Biochemist: The target is a TlpA family protein disulfide reductase from a Flavobacteriales bacterium.

Target sequence: MTRGRPAPELKVARWVDADGHPTGPQTFAQRKGLFKVVFCFQAWCQGCHSMGFPALKKLVEALQGEGRVSFLAIQTVFEGRAENTWEAMLKVQKEYGLGIPFGHDVAEEGEFPHTMIEFGTGGTPWFLLIDQQDRLVFGNFHLDTEKAIAFIRGTLEEPGA

Starting minibinder: RSAYELIMPPDDLPDDDDDEVGRLKRALLRSEREPLAGGDPAAHRERFAYQRRLMAEILAHRGLDIRDLSPRELDRERDAIHREVYA

Modelled complex:
């Protein structure tokens, strides 16, 4: 795997803010200079609840107070559209109480969500790490949370990184 | 030095060539670990089709026909494989 590539911009139209209130599109342009962690899920996804959100919670708890790391969760609906609804996403946000914005990226029948296509995600759960120069440096269904925390902190210590 | 080398946990699947189910599970997880380049819906469809074929073979070793599973049941079976390795 080569060093990170320029990340595409997020194209998710429907969002709630950290408190669950509807808000405008969330973008990397709005987060210029921050490290970004994007977590992709579906409300019905068992692995998201059993492994994904617990890992995300650890990352948020370790890094949210830093102020230079931004967290976003996106429901990338590629199946189960009757179950993976906007309302189901809102319940998931409330369930985990992470205090981060949630977006809803639903595909037309037979298609994949924009986020899934543009970032090459393999499904859900999925972690995307985008550095301070908007390079996509990591994408996978799993990560070692302690090593990820250490990696992210290391990027905050490097000038011009 | 890459983020992948620093962050990815080791997989813990058996490396036994005599374990056909283990080989199928390893192939499935490897196909999921490699990100696609992006911007290519056909590549995603091909990967999903491949993954579905692997799941069908894994389920067949348990006497299950993938066509008899709902999408949610299939998701639970995939999660069980992930938990076996990473949880």
């Amino acid at each position: 795997m080569t060093r990170g590539r320029p990340a595409p911009e997020l194209k998710v139209a429907r969002w709630v803010d950290a408190d669950g209130h509807p808000t405008g599109p969330q973008t990397f342009a709005q987060r210029k200079g921050l490290f970004k962690v994007v977590f992709c899920f579906q409300a019905w996804c068992q692995g998201c609840h059993s492994m994904g959100f617990p890992a995300l919670k650890k990352l948020v708890e370790a890094l949210q107070g830093e102020g230079r790391v931004s967290f976003l969760a996106i429901q990338t609906v590629f199946e189960g559209r009757a179950e993976n609804t906007w309302e189901a996403m809102l319940k998931v946000q409330k369930e985990y109480g992470l205090g981060i914005p949630f977006g809803h990226d639903v595909a037309e029948e037979g298609e994949f969500p924009h986020t899934m296509i543009e970032f090459g995600t393999g499904g859900t759960p999925w972690f995307l790490l985008i550095d301070q120069q908007d390079r996509l440096v990591f994408g996978n269904f799993h990560l070692d949370t302690e090593k990820a925390i250490a990696f992210i902190r290391g990027t905050l210590e490097e000038p011009g990184a | 030095r890459s983020a992948y080398e620093l962050i990815m946990p080791p997989d813990d699947l058996p490396d036994d060539d005599d374990d056909e189910v283990g080989r199928l599970k390893r192939a499935l997880l490897r196909s999921e670990r490699e990100p696609l380049a992006g911007g290519d819906p056909a590549a995603h469809r091909e990967r999903f089709a491949y993954q579905r074929r692997l799941m069908a073979e894994i389920l067949a070793h348990r006497g299950l026909d993938i066509r008899d599973l709902s999408p949610r049941e299939l998701d639970r079976e995939r999660d069980a494989i992930h938990r076996e390795v990473y949880a």

Structural biologist: However plausible they seem, the structures and binding effects here are all computed, not measured.

Biochemist: The starting design is our template, the best so far. How do Y4N, L6E, D79F and A87Q affect binding?

Structural biologist: Neutral, by prediction, so the template stays. N4 still touches the target's F138 but loses tyrosine's hydrogen bond to the G139 backbone. In the binder's fourth helix, F79 rests against target Q46, G47 and S50, giving up a hydrogen bond to that serine. E6 keeps the contact with target F151, and Q87 finds no lasting partner.

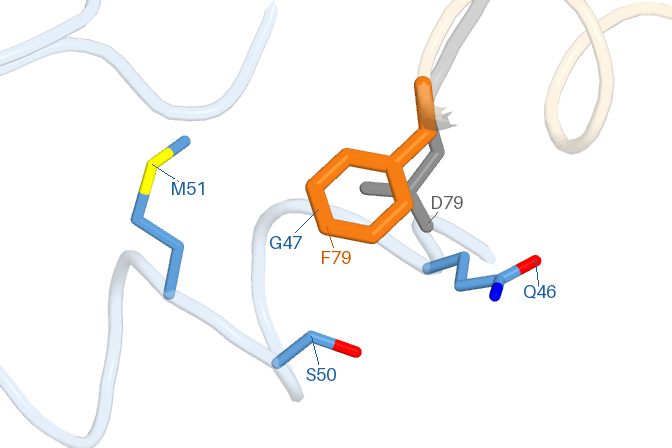
D79F beside target Q46, G47, S50 and M51, with the old side chain gray, the new one orange and target residues blue. Here and below, any dashes link polar atoms that lie close in one sampled model; the text counts only contacts that most of the models share.

Biochemist: Is M8T with R72I an upgrade?

Structural biologist: No, a predicted downgrade. M8, in the loop after the binder's first helix, lies against target F138 and N140, which the shorter threonine hardly reaches. Binder Y4 also loses its hydrogen bond to target G139. I72 still meets target W44, so I suspect position 8, though the mutations aren't separated.

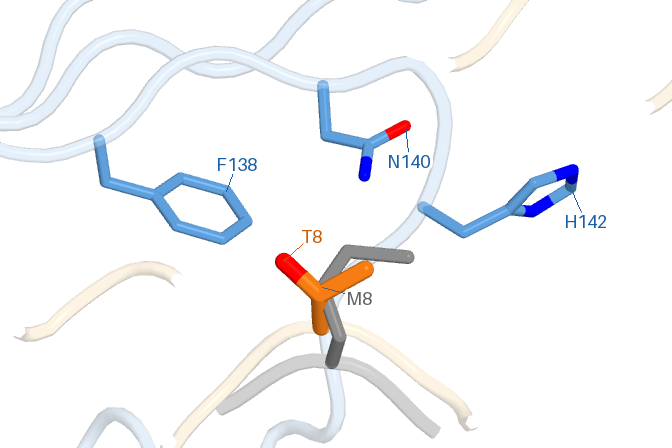
M8T beside target F138, N140 and H142.

Biochemist: Evaluate the effect of P35F, F48Y, D75N and D79L on affinity.

Structural biologist: Predicted affinity falls sharply. In the template, F48 sits among the target's hydrophobic F78, F112 and M116, D75 and D79 form hydrogen bonds to the target, and P35 only grazes it. This candidate can't be placed reliably on the target, so there are no new contacts to explain the loss.

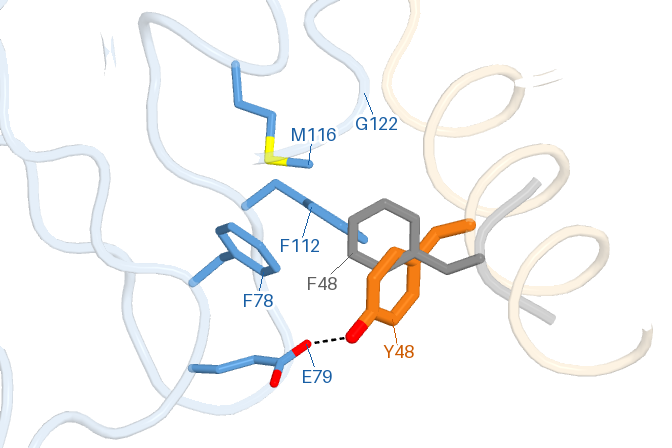
F48Y with target F78, F112 and M116.

Biochemist: What's the effect of A3R and F48H on binding?

Structural biologist: Negative, in the prediction. The small A3 fits against target V137 and F151, whereas arginine keeps only F151. In the binder's third helix, H48 retains target F112 but loses F78 and M116. Both mutations put more polar side chains on hydrophobic surfaces, and either could be responsible.

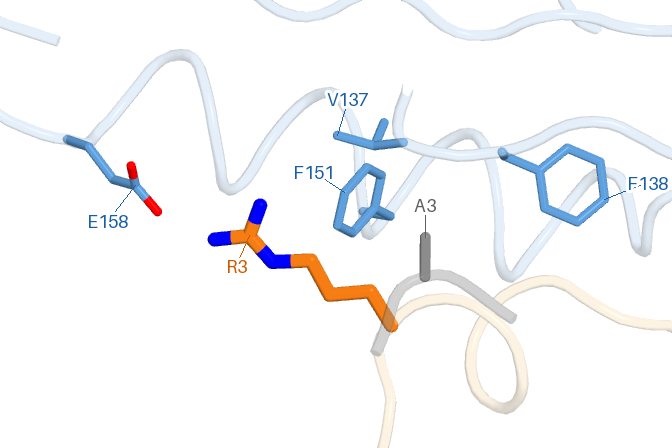
A3R near target V137, F138 and F151.

Biochemist: Would I7L, D75N, R78K and D79N make an upgrade?

Structural biologist: More of a sidegrade, as modelled. L7 stays against target F138, A148 and F151 and keeps the backbone hydrogen bond with D144. N75 bonds to the backbone of target W44 instead of Q46, and K78 gains a salt bridge with target E79, while N79 loses the bond to target S50. Gains and losses may cancel.

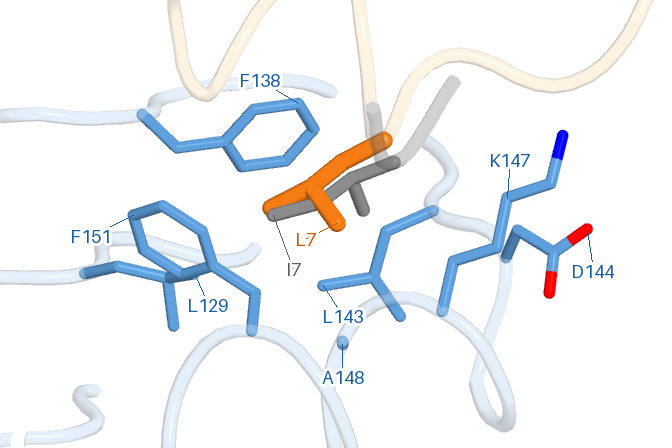
I7L among target F138, L143, D144, A148 and F151.

Biochemist: How does affinity respond to P71D and R83S?

Structural biologist: Computed affinity increases, and this candidate becomes the template. The contacts don't really explain why. D71 touches target W44 as proline did, and brings a negative charge near target E79, which is normally unfavorable. Binder position 83 only brushes the target before and after. Elsewhere, binder P9 gains contact with target D144.

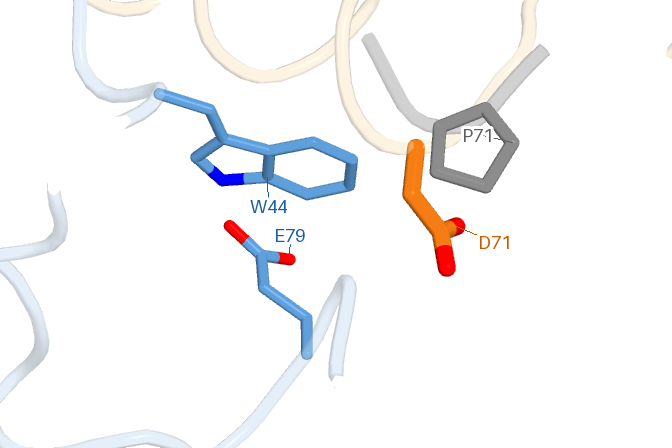
P71D beside target W44 and E79.

Biochemist: On that template, what do R1G, L36M, R45Y and D75F do to binding?

Structural biologist: The predicted effect is negative. F75 removes a negative charge near target E79 and leans on W44, M36 makes a backbone hydrogen bond with target G120, Y45 keeps target F112, and G1 stays peripheral. That all looks harmless, but binder E32 loses target F141 and binder R47 loses its bond to G120. No single cause stands out.

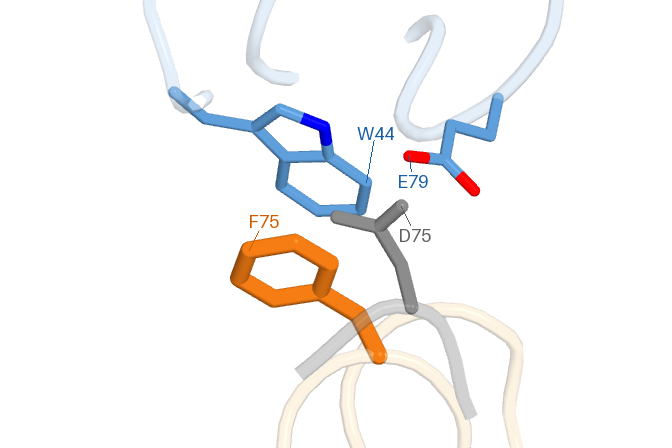
D75F near target W44 and E79, with the old binder laid onto the new pose.

Biochemist: Is D71E with R72Y an upgrade?

Structural biologist: No, it's expected to be a downgrade. Both positions still contact target W44, and the longer E71 adds a hydrogen bond to the backbone of target G80. The local contacts don't account for the decline, though farther away binder P9 loses target D144 and binder R78 loses target F141.

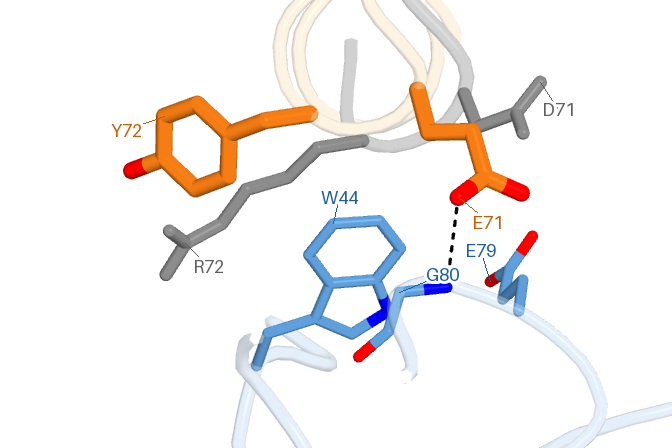
D71E and R72Y beside target W44, E79 and G80.

Biochemist: Evaluate E32M, L69F, D79W and H82Y for affinity.

Structural biologist: Predicted affinity increases, and all four mutations pass into the template. D79 touched target G47 and bonded to its backbone, whereas tryptophan's broad ring spans Q46, G47, M51, P125 and F141. Y82 keeps histidine's contact with target F141 and adds M51. M32 stays on F141, and F69 has no stable target contact. Covering this largely hydrophobic patch probably helps, but no mutation can take sole credit.

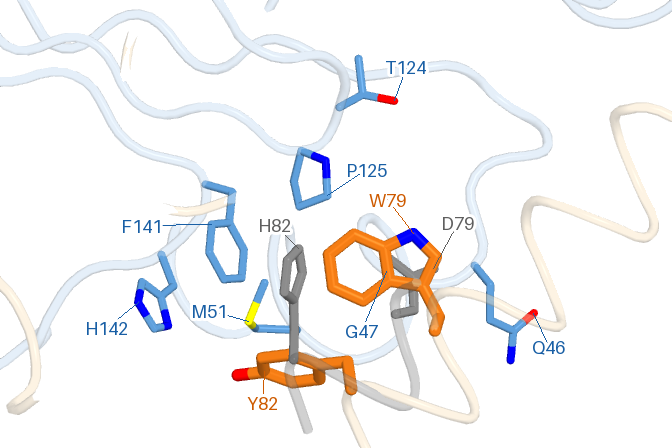
D79W and H82Y among target Q46, G47, M51, P125 and F141.

Biochemist: What's the effect of S2T, M32Q, E57R and D71P?

Structural biologist: Neutral, as computed, so none is kept. Q32 holds on to target F141 and adds a hydrogen bond to the G122 backbone, while binder Y82 loses target M51 and F141. T2 and R57 don't engage the target. Proline returns to position 71 and still meets target W44, suggesting that aspartate isn't essential there.

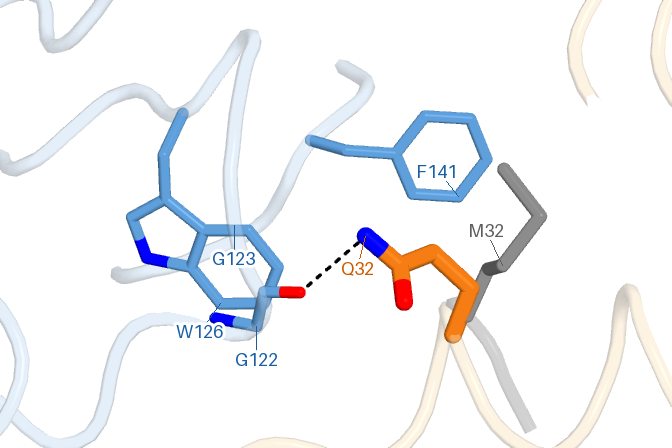
M32Q near target G122, W126 and F141.

Biochemist: Are S2T and L6E, on their own, an upgrade?

Structural biologist: No, a predicted sidegrade. The new threonine only skims the target's N-terminal end. E6 touches target F151 as leucine did, perhaps through the carbon portion of its side chain, leaving the charge free to face water.

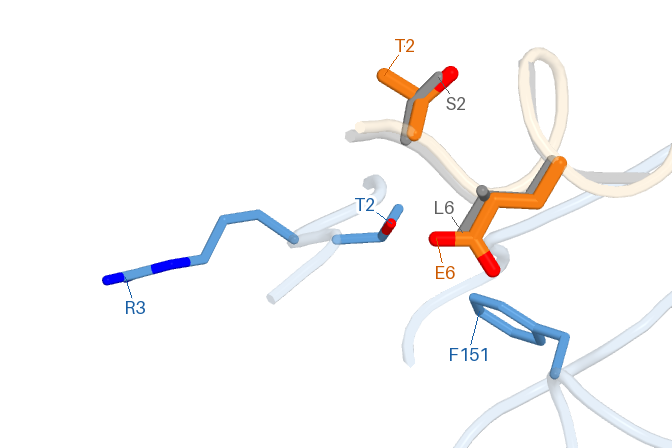
L6E and S2T with target T2, R3 and F151.

Biochemist: What happens to affinity with I7F and M8Y?

Structural biologist: It's predicted to decrease. F7 reaches target L129 and K147 but loses L143 and the backbone hydrogen bond with D144. Y8 makes only glancing contact with target F138, N140 and H142, where methionine sat closely. Binder P9 also loses L143. The rigid rings may be too bulky for this stretch to settle.

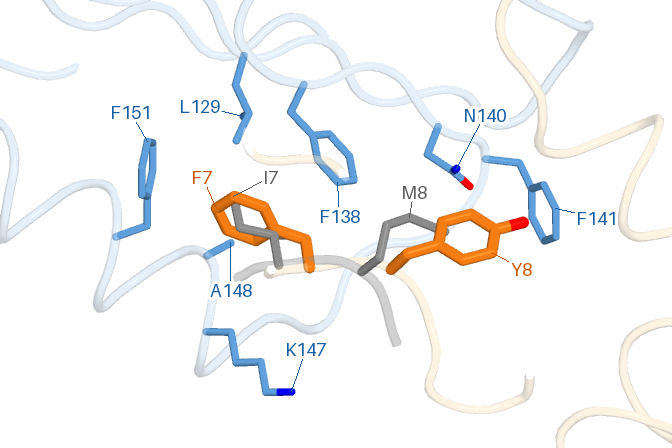
I7F and M8Y among target L129, F138, N140, K147 and F151.

Biochemist: And the effect of R45N and R72F on binding?

Structural biologist: Neutral, according to the prediction. N45 still contacts target F112 and F72 still contacts target W44, while binder R76 gains a hydrogen bond to the W44 backbone. Neither replaced arginine seems to be needed for its charge. The template is unchanged.

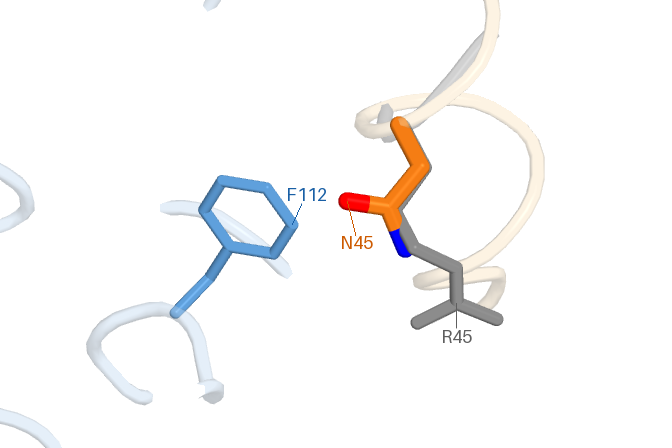
R45N beside target F112.

Biochemist: Does I7A with G39F count as an upgrade?

Structural biologist: No, a large predicted downgrade. I7 fills the space among target F138, L143, A148 and F151. Alanine reaches only A148, and the backbone bond with D144 disappears. In the loop after the binder's second helix, F39 touches target I117 and E118 but loses glycine's backbone bond with I117. An underfilled hydrophobic site and a disturbed loop could both contribute.

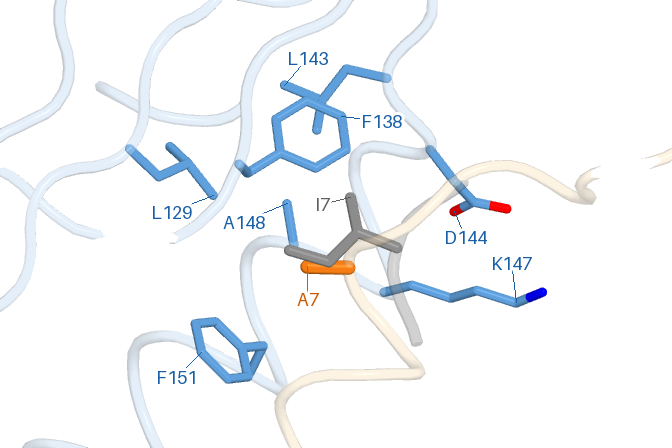
I7A among target F138, L143, D144, A148 and F151.

Biochemist: Evaluate the effect of A3N and F48W on affinity.

Structural biologist: Modelled affinity decreases. N3 exchanges alanine's packing against target V137 for a hydrogen bond to its backbone. W48 keeps target F78 but loses F112, M116 and G122, and nearby binder H44 loses its bond to target T121. Tryptophan may be too large here, although position 3 could share the blame.

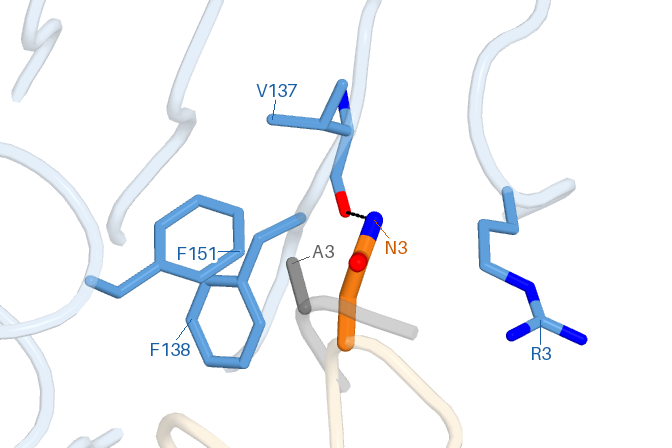
A3N near target V137, F138 and F151.

Biochemist: How do L6F and F48M affect binding?

Structural biologist: Neutral is the prediction, so neither is carried forward. F6 keeps target F151 and adds K147. M48 loses target M116 and G122 but still bridges F78 and F112, which neither histidine nor tryptophan does. A flexible hydrophobic chain may be an adequate substitute, or F6 may offset a loss.

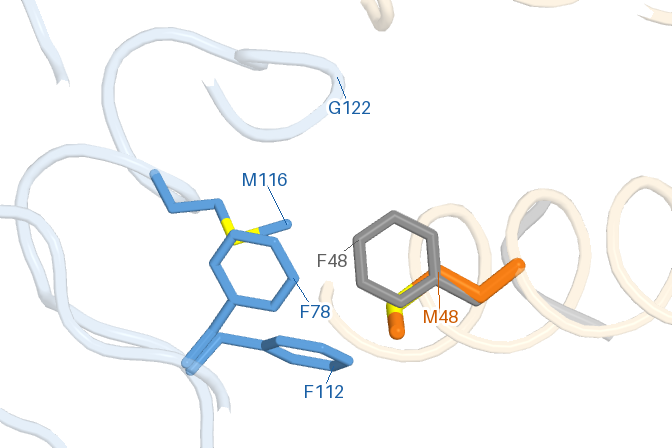
F48M among target F78, F112, M116 and G122.

Biochemist: Is L36D with R72A an upgrade?

Structural biologist: No, predicted binding is far weaker. D36 still touches target G120 but loses leucine's backbone hydrogen bond with it, and neighboring binder P35 comes away from target W126. A72 remains against target W44, with much less side chain to offer. Aspartate may unsettle the loop, but I can't separate that from shortening position 72.

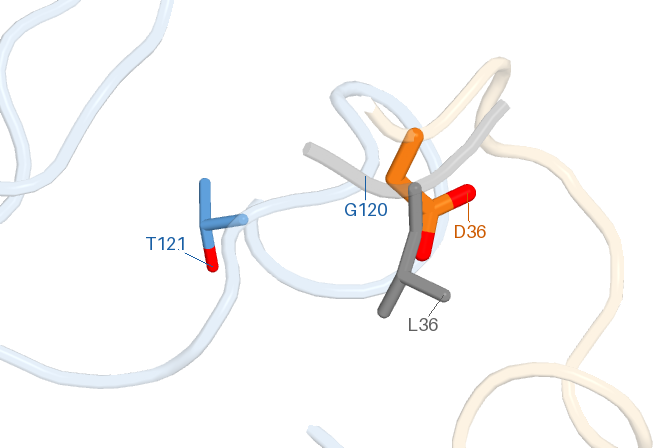
L36D beside target G120 and T121.

Biochemist: Which candidate is best overall?

Structural biologist: The one that combines P71D and R83S with E32M, L69F, D79W and H82Y. It's predicted to bind far better than the starting design, with a confidently modelled interface.

Final sequence: RSAYELIMPPDDLPDDDDDEVGRLKRALLRSMREPLAGGDPAAHRERFAYQRRLMAEILAHRGLDIRDFSDRELDRERWAIYSEVYA

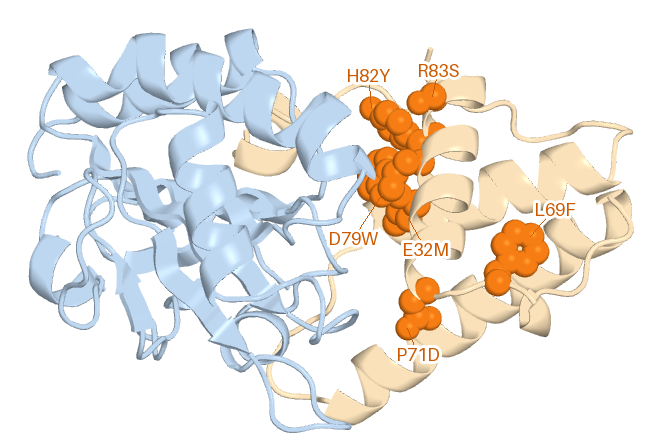
The final complex, with the target pale blue, the binder pale orange and side chains that differ from the start as orange spheres.

Biochemist: So what does this target want from a binder?

Structural biologist: The predictions favor hydrophobic side chains sized to their sites, although the mutations come in groups, so individual roles are inferred. The target surface around F138 and F151 suits isoleucine or leucine at binder position 7, with a small alanine at 3 and a flexible methionine at 8. Target F78 and F112 suit phenylalanine or methionine at binder position 48, beside H44, which bonds to the target backbone. Around target M51, P125 and F141, the favored combination is the binder's aromatic W79 and Y82 with M32.

They also favor keeping the backbone hydrogen bonds from binder I7, L36 and G39 to target D144, G120 and I117, respectively. Binder position 6 is permissive, accepting glutamate or phenylalanine. The changes to avoid are those that accompany weaker predicted binding: larger polar residues at 3, alanine or phenylalanine at 7, threonine or tyrosine at 8, aspartate at 36, a bulky ring at 39, and histidine, tyrosine or tryptophan at 48.